The starting design is a 64-residue minibinder set against a HAD family hydrolase from Gammaproteobacteria. Its third strand pairs with a strand of the target, while its first helix, a short second helix and several loops lie against the surrounding surface.

Target sequence: MHPDYKLLIFDWDGTLADSIGRIVESMHASADRSGFPRRDDYAVKGIIGLGLPEAIRTLYPEIDDGQLVAFRQHYADHYIALEAEPSPLFAGVVQSLDAFRDEGYQLAVATGKARRGLDRVLKAHGWEEYFDITRAADETASKPHPLMLEEILAHCGLGRGRL

Starting design: MKKFISLEQVKEILEFYKKSDDKDRVVEVKTPDKKNKLFAYLIRTADGDDVLIFFSLNFKNFFQ

Modelled complex:
């Protein structure tokens, strides 16, 4: 008899964590330090959810590989400086996730955030082992993509769904 | 005080999708304490298991 498995997958930034302002500020600071013009806040918000290299190339299609490395470093440096404390979760997130687990749902995170950044915020919330699986954008060296979801589904013992 | 998304809302979303053969739709989820919109997207596996994905921005980039 096949068990009725249920899985909930969450994005992190802007979904579980109230972090969009810090992302926008860090992107602007990195553009300044890298010698690129700031894009407007709307354009920057539009790339949240992508991996960082893809996000930067979307905002600055002219950027070359060496500039991209520097841009990413400036972004990381600024973001870490702001993260004396991790961004708070939206109100009610903990209670809802606990209720979902109590009901028997498996929980996963799929994020455009880098693994090191994700691990930091998970540790700060005592959630190192809370989610059944997490996947970050830099673990596949590719953009957020069906592969990330396929890995999550496989870990949870679920077949691939149609996209 | 305020809830993110309740278990009751998750069950309502799943019931909504059970009545539909087309599970590629994105559904807006109301949350009382957020100004950012929250969305849900259903994947149904070949074995008939339901997977909900919750996001607030850039859903299409997530599944390109």
């Amino acid at each position: 008899m096949h068990p009725d498995y249920k899985l909930l997958i969450f994005d992190w930034d802007g979904t579980l964590a109230d972090s969009i302002g810090r992302i926008v500020e860090s992107m602007h600071a990195s553009a300044d330090r890298s010698g690129f013009p700031r894009r407007d806040d709307y354009a920057v918000k539009g790339i949240i959810g992508l991996g960082l290299p893809e996000a930067i190339r979307t905002l600055y299609p002219e950027i070359d590989d060496g500039q991209l490395v520097a841009f990413r470093q400036h972004y990381a440096d600024h973001y870490i400086a702001l993260e004396a404390e991790p961004s708070p979760l939206f109100a009610g997130v903990v209670q809802s996730l606990d209720a979902f687990r109590d009901e028997g749902y498996q929980l996963a995170v799929a994020t455009g955030k880098a693994r090191r950044g994700l691990d930091r915020v998970l540790k700060a919330h005592g959630w190192e082992e809370y989610f059944d699986i997490t996947r970050a954008a830099d673990e596949t060296a590719s953009k957020p993509h069906p592969l990330m979801l396929e890995e999550i589904l496989a870990h949870c013992g679920l077949g691939r769904g149609r996209l | 005080m305020k809830k993110f998304i309740s278990l009751e809302q998750v069950k309502e979303i799943l019931e909504f999708y059970k009545k539909s053969d087309d599970k590629d739709r994105v559904v807006e989820v109301k949350t009382p304490d957020k100004k950012n919109k929250l969305f849900a997207y259903l994947i149904r596996t070949a074995d008939g298991d339901d997977v909900l994905i919750f996001f607030s921005l850039n859903f299409k980039n997530f599944f390109q």

Nothing here was measured: the structures are computed, and every statement about binding is inferred from them.

The paired strand runs through binder Leu52 and Phe54, whose backbones hydrogen-bond to target Leu7, Ile9 and Asp11. On one side, the binder's first helix covers target Phe100 and Tyr105. On the other, the loop after the strand reaches target Ile20 and Ile48. Each mutant is compared with its parent, the best design up to that point.

The first mutation is Lys34→Arg, in a binder loop where the lysine makes no lasting contact with the target. Once it is in the sequence, predicted affinity is higher. The arginine hydrogen-bonds to the backbone of target Gly14 and Thr15 and rests against target Phe90. Its flat guanidinium group can donate several hydrogen bonds while lying beside a ring, which probably suits this site better than lysine's amine. This mutant becomes the parent.

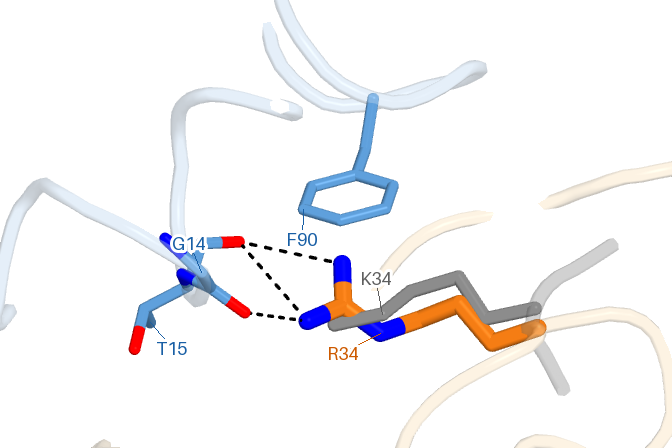
Lys34→Arg near target Gly14, Thr15 and Phe90, with the old side chain gray, the new one orange and target residues blue. Each close-up shows one of several predicted models, with close polar atoms joined by dashes; the description keeps to bonds found in a majority of the models.

Phe54→Tyr adds a hydroxyl to a ring in the paired strand that lies against target Leu8 and Phe10. Modeling suggests that the binder loses affinity. The tyrosine touches target Ile9 and Asp11 and hydrogen-bonds to Lys143, but the original ring contacts and this residue's backbone pairing are gone. The hydroxyl seems to draw the ring out of its hydrophobic seat, and the parent is kept.

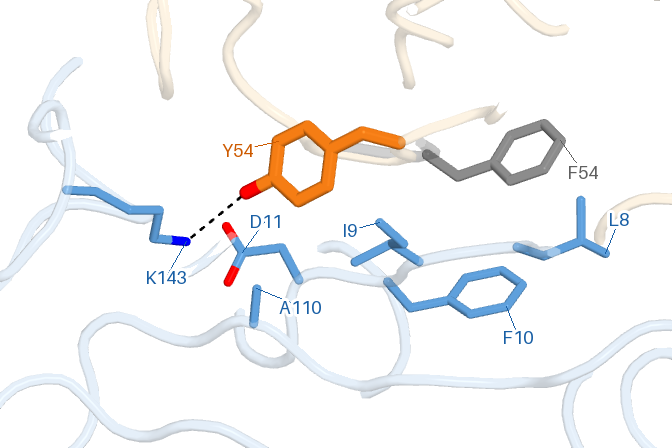
Phe54→Tyr among target Leu8, Ile9, Phe10, Asp11 and Lys143.

The next mutant combines Val51→Thr and Phe62→Met. The valine, in the paired strand, touches target Leu7, Ile9 and Leu153; the phenylalanine, in the second helix, touches target Asp11 and Ala110. With both changes, the binder is predicted to grip about as well as before. Threonine, shaped much like valine, keeps target Leu7 and Ile9, while methionine trades target Ala110 for Gly49. Binder Phe63 takes over the Ala110 contact, perhaps compensating. Neither mutation is carried forward.

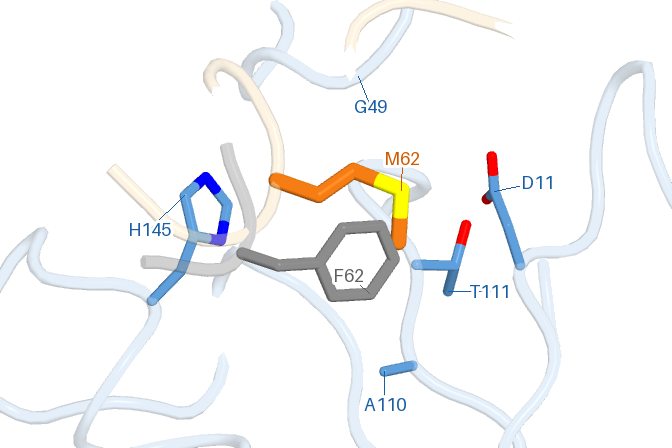
Phe62→Met near target Asp11, Gly49 and Ala110.

Phe54→Asp replaces the ring beside target Leu8 and Phe10 with a small, charged group. Once it is in place, expected affinity is far lower. The backbone pairing survives, but the Leu8 contact is lost and the binder shifts, pulling its residues 7 and 10 away from target Tyr105. A carboxylate is probably costly to bury here, and backbone hydrogen bonds appear insufficient to make up for it.

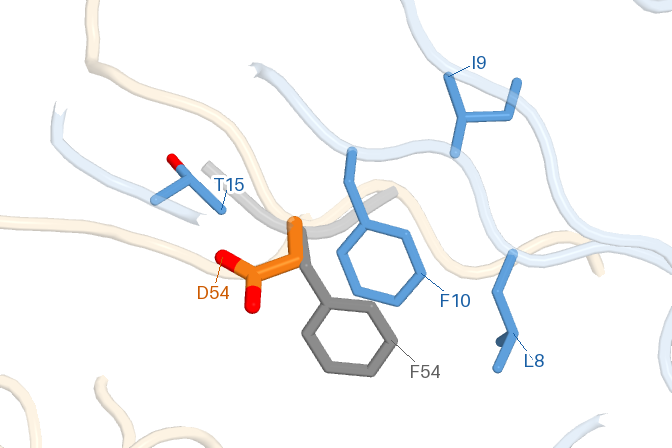
Phe54→Asp beside target Leu8, Ile9 and Phe10.

Phe4→Arg alters the binder's N-terminal loop, where the ring nestles among target Phe10, Thr15, Leu16, Gly92, Val93 and Ser96. The model suggests a loss of affinity. Arginine touches target Gly92 and hydrogen-bonds to Ser96 but leaves the rest of the pocket. A polar bond at the rim is apparently a poor exchange for a ring that fills the hydrophobic interior.

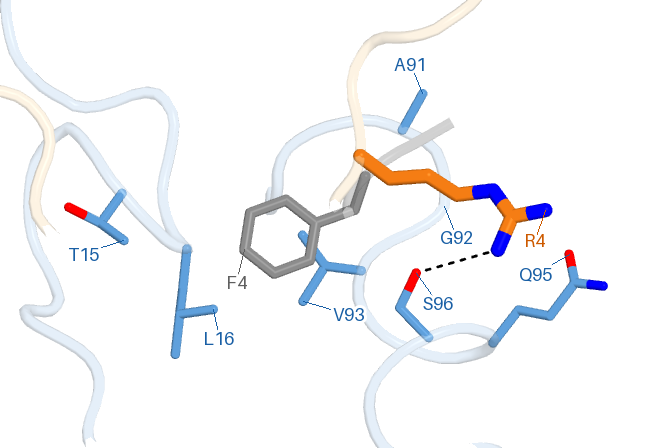
Phe4→Arg near target Leu16, Gly92, Val93 and Ser96.

Leu38→Asn puts an amide in place of a loop side chain that leans on target Thr15. With this change, the binder is expected to grip far worse. No reliable placement on the target emerges, so new contacts cannot be described. The leucine's modest contact does not explain so large an effect; it may also support the binder's own fold.

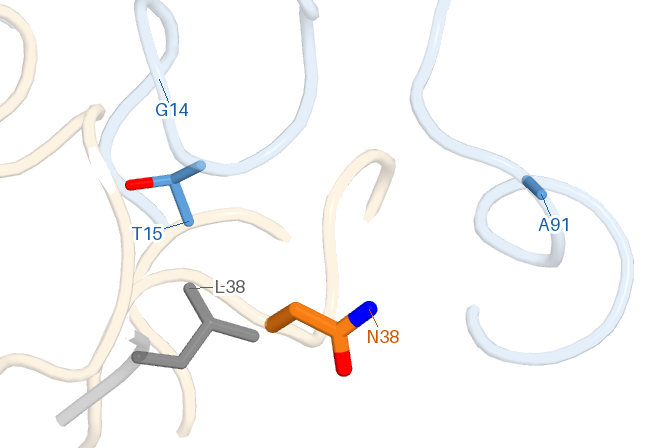
Leu38→Asn, overlaid on the earlier design's pose, near target Gly14, Thr15 and Ala91.

Ile5→Pro and Asp50→Leu come together. The loop isoleucine touches target Phe100 and bonds through its backbone to Ser96, while the aspartate, in the third strand, only grazes target Leu7. Once both are present, predicted affinity is higher. Proline gives up the Phe100 contact but keeps the Ser96 bond. Leucine lies against target Tyr5 and pairs its backbone with Asp4. A stiffer loop, longer strand pairing or removal of a charge near an acidic target residue could each help, and their shares cannot be separated. The double mutant becomes the parent.

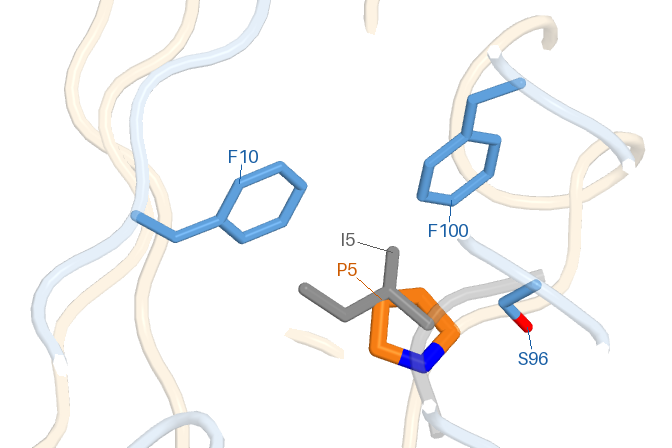
Ile5→Pro near target Phe10, Ser96 and Phe100.

In the mutant carrying Lys18→His and Ser56→Tyr, the original helix lysine brushes target His2, Asp4 and Tyr5, and the loop serine hydrogen-bonds to target Gly14 and Thr15. Modeling suggests that the binder retains its affinity. Histidine makes no persistent contact. Tyrosine spreads over target Gly14, Ile20, Lys45 and Ile48, but binder Leu57 loses Ile20 and Ile48. The ring seems largely to take over its neighbor's job, and the parent stands.

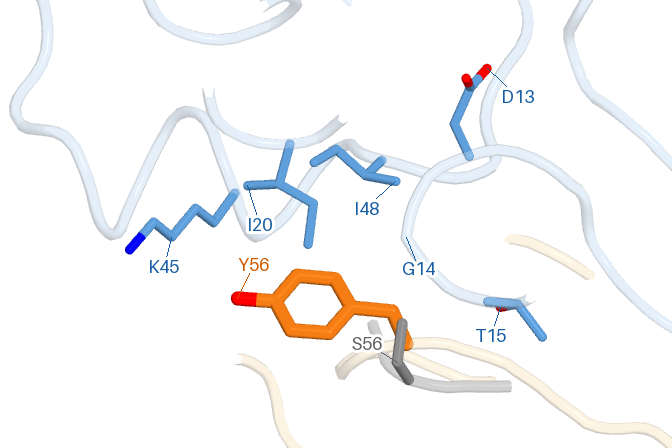
Ser56→Tyr among target Gly14, Thr15, Ile20, Lys45 and Ile48.

Lys3→Leu and Ser6→Thr both fall in the N-terminal loop, where the lysine lies along target Phe90 and the serine skims target Ser96 and Phe100. With this pair, the modeled grip is about the same. Leucine keeps target Phe90 and adds Ala91, and threonine stays as peripheral as serine. These edge positions appear tolerant, but neither change is retained.

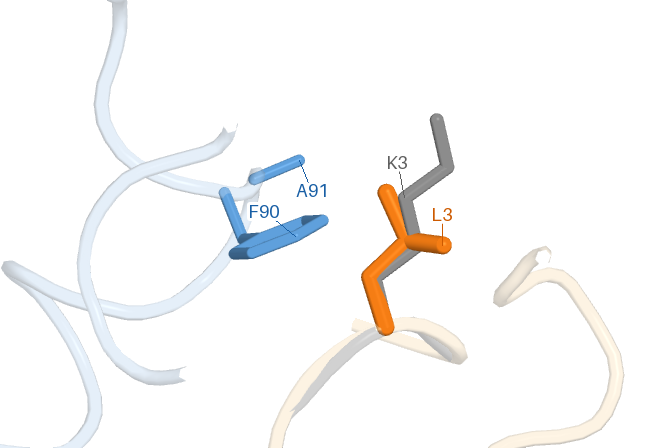
Lys3→Leu beside target Phe90 and Ala91.

Arg34→Leu exchanges the side chain that bonds to target Gly14 and Thr15 and touches Phe90 for a purely hydrophobic one. Once it is in the sequence, computed affinity is lower. Leucine finds no stable partner, and binder Asn36 also loses its bond to target Gly14. Shorter and without side-chain donors, leucine presumably can neither reach nor satisfy that stretch of backbone.

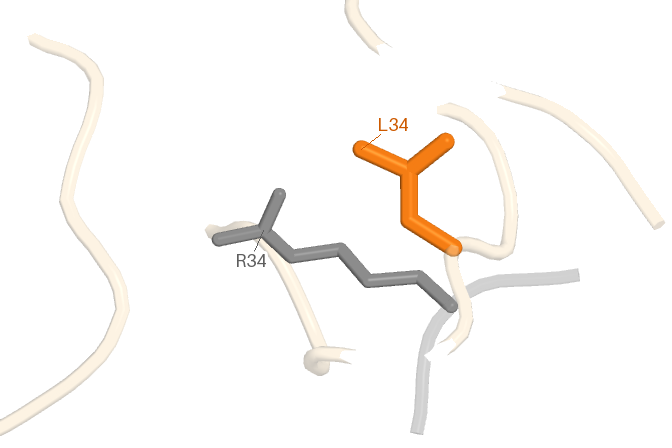
Arg34→Leu, with the old binder overlaid on the new pose and no target residue near enough to draw.

The following mutant joins Val10→Phe with Asp49→Pro. The valine, in the first helix, touches target Leu8 and Phe100. The aspartate, in the third strand, touches target Lys6 and Leu158 and sits near the like charge of Asp4. Modeling suggests that affinity falls. The new ring adds target Tyr105, and proline keeps Lys6 and Leu158, but binder Lys11 and Leu14 lose their packing against target Glu103 and Tyr105, respectively. The ring may prop the helix away, or proline may strain the strand.

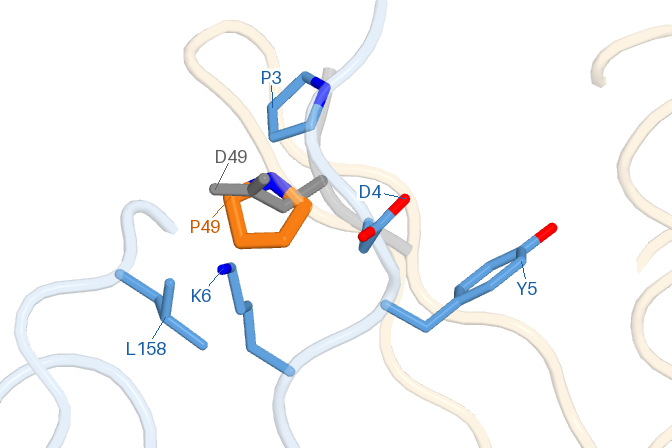
Asp49→Pro near target Asp4, Tyr5, Lys6 and Leu158.

Asn61→Lys changes a second-helix residue that touches target Gly49 and Leu50 and bonds through its backbone to His145. With lysine, the binder is predicted to hold on about equally well. A salt bridge to target Asp11 replaces the asparagine's contacts, and binder Phe62 loses its own contact with Asp11. Gains and losses probably cancel, and the parent is unchanged.

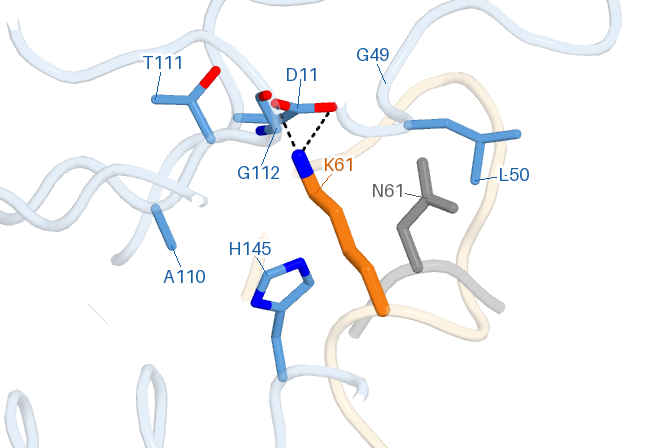
Asn61→Lys near target Asp11, Gly49, Leu50 and His145.

Phe55→Glu affects a third-strand ring that has only glancing contact with target Asp11 and Thr15. Once glutamate is there, predicted affinity is lower. It forms a salt bridge with target Lys143 but also lies against the negative Asp11, and binder Phe54 loses target Leu8. Charge repulsion and disturbed packing along the strand plausibly outweigh the new bridge.

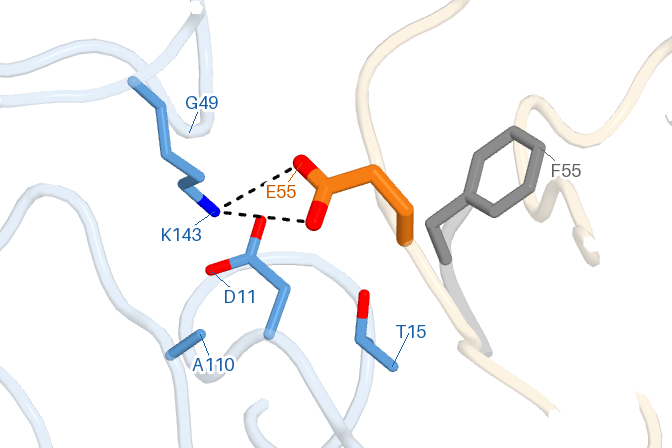
Phe55→Glu near target Asp11, Thr15 and Lys143.

Phe4→Leu is paired with Lys35→Pro. The ring occupies the pocket of target Phe10, Leu16, Gly92, Val93 and Ser96, whereas the loop lysine has no consistent contact in this parent's model. Modeling suggests that the binder loses affinity. Leucine keeps most of the pocket and adds target Leu97. Proline makes no contact, and the adjacent binder Arg34 loses its bonds to target Gly14 and Thr15. The cost could come from a reshaped loop, the smaller pocket residue, or both.

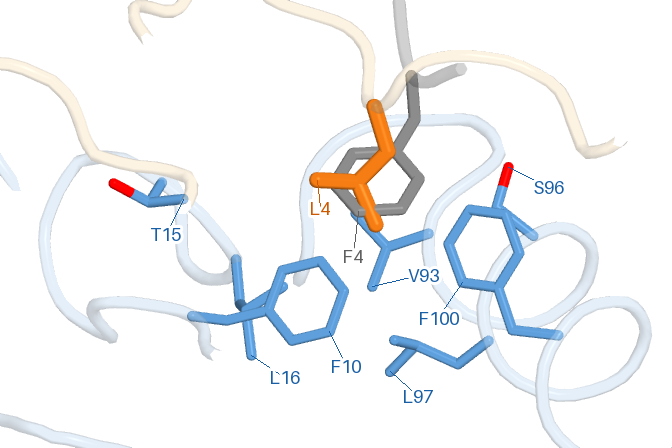
Phe4→Leu among target Phe10, Leu16, Val93, Ser96 and Leu97.

Val10→Ala and Glu15→Pro both lie in the first helix, where the valine touches target Leu8 and Phe100 and the glutamate hydrogen-bonds to target Tyr5. With these mutations, the predicted grip is far worse. Alanine reaches only Phe100, proline loses the Tyr5 bond, and binder Leu14 leaves target Tyr105. Proline lacks the backbone NH that a helix relies on, so distortion may compound the lost packing, though neither mutation is tested alone.

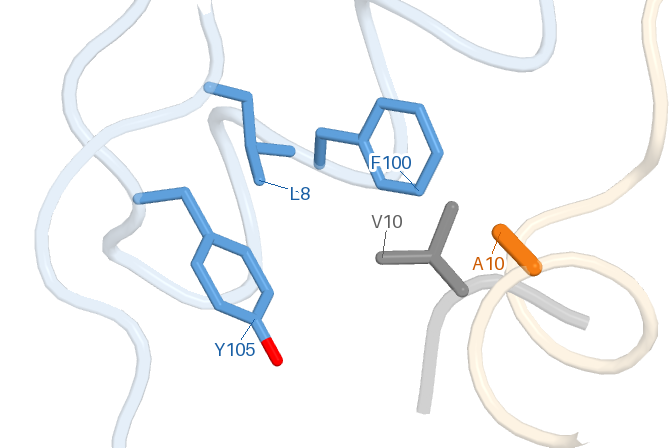
Val10→Ala near target Leu8, Phe100 and Tyr105.

Pro5→Trp and Leu7→Trp enlarge the loop residue whose backbone bonds to target Ser96 and the helix residue touching target Phe100 and Glu103. Once both are in the sequence, expected affinity is far lower. Binder Trp7 keeps the leucine's partners, but Trp5 drops the Ser96 bond and meets target Phe10, while binder Phe4 loses target Phe10 and Leu16. The added bulk appears to crowd Phe4 out of its pocket.

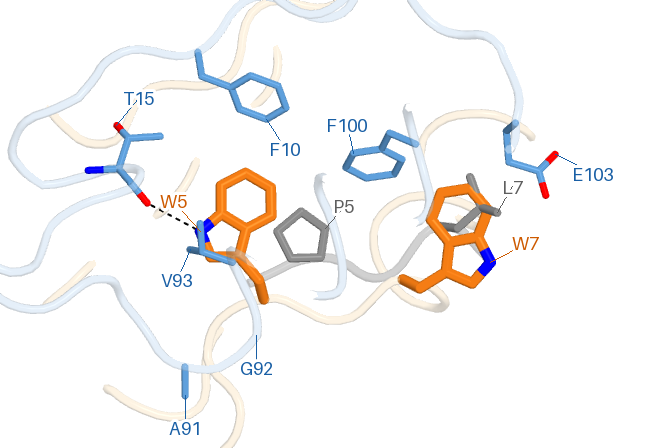
Pro5→Trp and Leu7→Trp near target Phe10, Val93, Phe100 and Glu103.

Ala46→Glu is combined with Phe62→Leu. The loop alanine has no regular partner, and the phenylalanine touches target Asp11 and Ala110. Modeling suggests that the binder gains affinity. Glutamate lies against target Arg160 and bonds to it backbone to backbone, while leucine touches target Asp11, Gly49 and Thr111. Binder Arg25 also forms bonds to the backbone of target Arg162 and Leu163. A firmer hold on the target's C-terminal tail is a plausible cause, but the credit belongs to the pair, which is carried into the new parent.

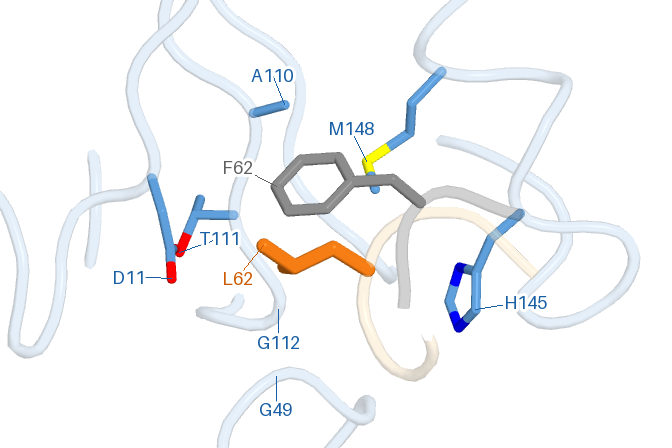
Phe62→Leu near target Asp11, Gly49, Ala110 and Thr111.

Arg25→Trp and Ile53→Trp replace the loop arginine holding target Arg162 and Leu163 and the strand isoleucine resting on target Ile9. With both, the binder is predicted to grip far worse. Binder Trp25 loses the tail. Trp53 adds target Ala110 and Leu149, yet binder Arg34 and Lys35 lose their polar links to the target. An oversized ring on the strand may disturb the fit, on top of the loss of Arg25's hydrogen bonds.

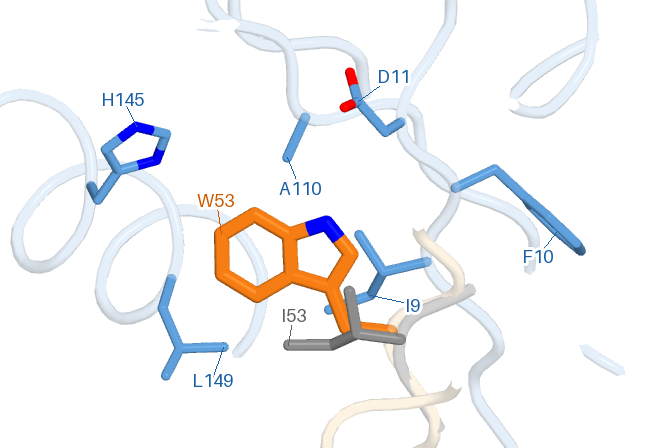
Ile53→Trp among target Ile9, Ala110 and Leu149.

Arg34→Gln comes with Ile43→Met. The arginine engages target Gly14, Thr15 and Phe90, and the isoleucine, in the second strand, touches target Leu149, Gly161 and Leu163. Once these are in the sequence, computed affinity is lower. Glutamine, like lysine and leucine before it, makes no lasting contact. Methionine loses target Leu163, and binder Arg25 releases the tail. Both sites seem to suffer, so the parent is kept.

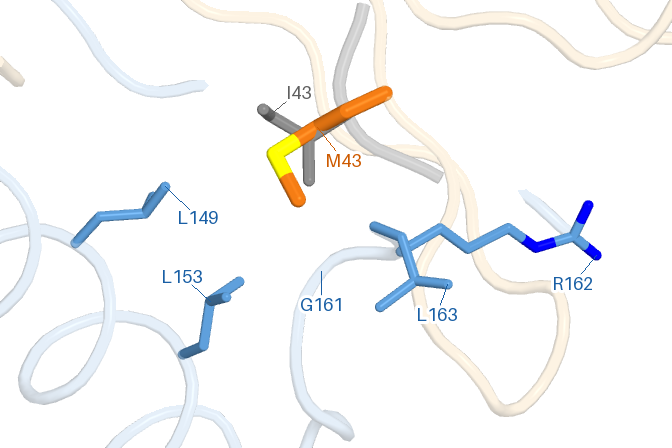
Ile43→Met near target Leu149, Gly161 and Leu163.

The best design overall is therefore the parent carrying Ile5→Pro, Lys34→Arg, Ala46→Glu, Asp50→Leu and Phe62→Leu. It is predicted to bind far better than the starting design, and its interface is modeled with confidence.

Final design: MKKFPSLEQVKEILEFYKKSDDKDRVVEVKTPDRKNKLFAYLIRTEDGDLVLIFFSLNFKNLFQ

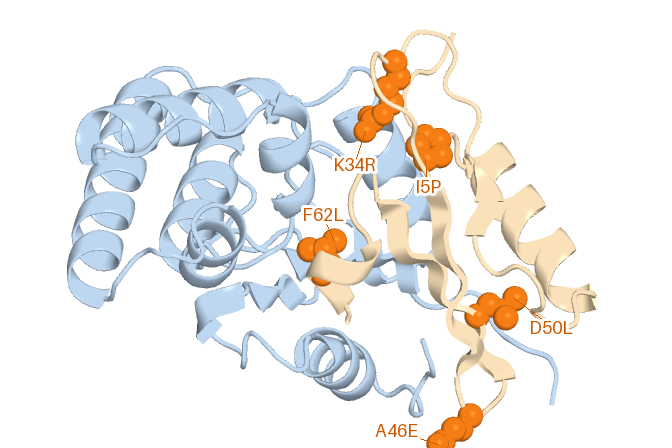
The final complex, with the target pale blue, the binder pale orange and side chains that differ from the start shown as orange spheres.

For this target, the predictions favor a binder strand paired with target Leu7, Ile9 and Asp11 and extended toward Asp4, with hydrophobic side chains along it. Phenylalanine is preferred at binder position 54, against target Leu8 and Phe10, and at position 4, in the pocket around target Leu16 and Val93. Medium-sized aliphatic residues at binder positions 7, 10 and 14 cover target Phe100 and Tyr105, and leucine is worth keeping at 38.

Around this core, the models favor bonds to the target's loop backbone. The clearest case is arginine at binder position 34, reaching target Gly14 and Thr15, with Arg25 and Glu46 probably helping at the target's tail. Binder positions 3, 6, 18, 51, 56, 61 and 62 appear more accommodating. The predictions argue against polar or charged replacements for binder Phe4 and Phe54 and against an acid at 55, beside target Asp11. Less certainly, because these changes came in pairs, they also disfavor tryptophans in already occupied spaces and proline within the first helix.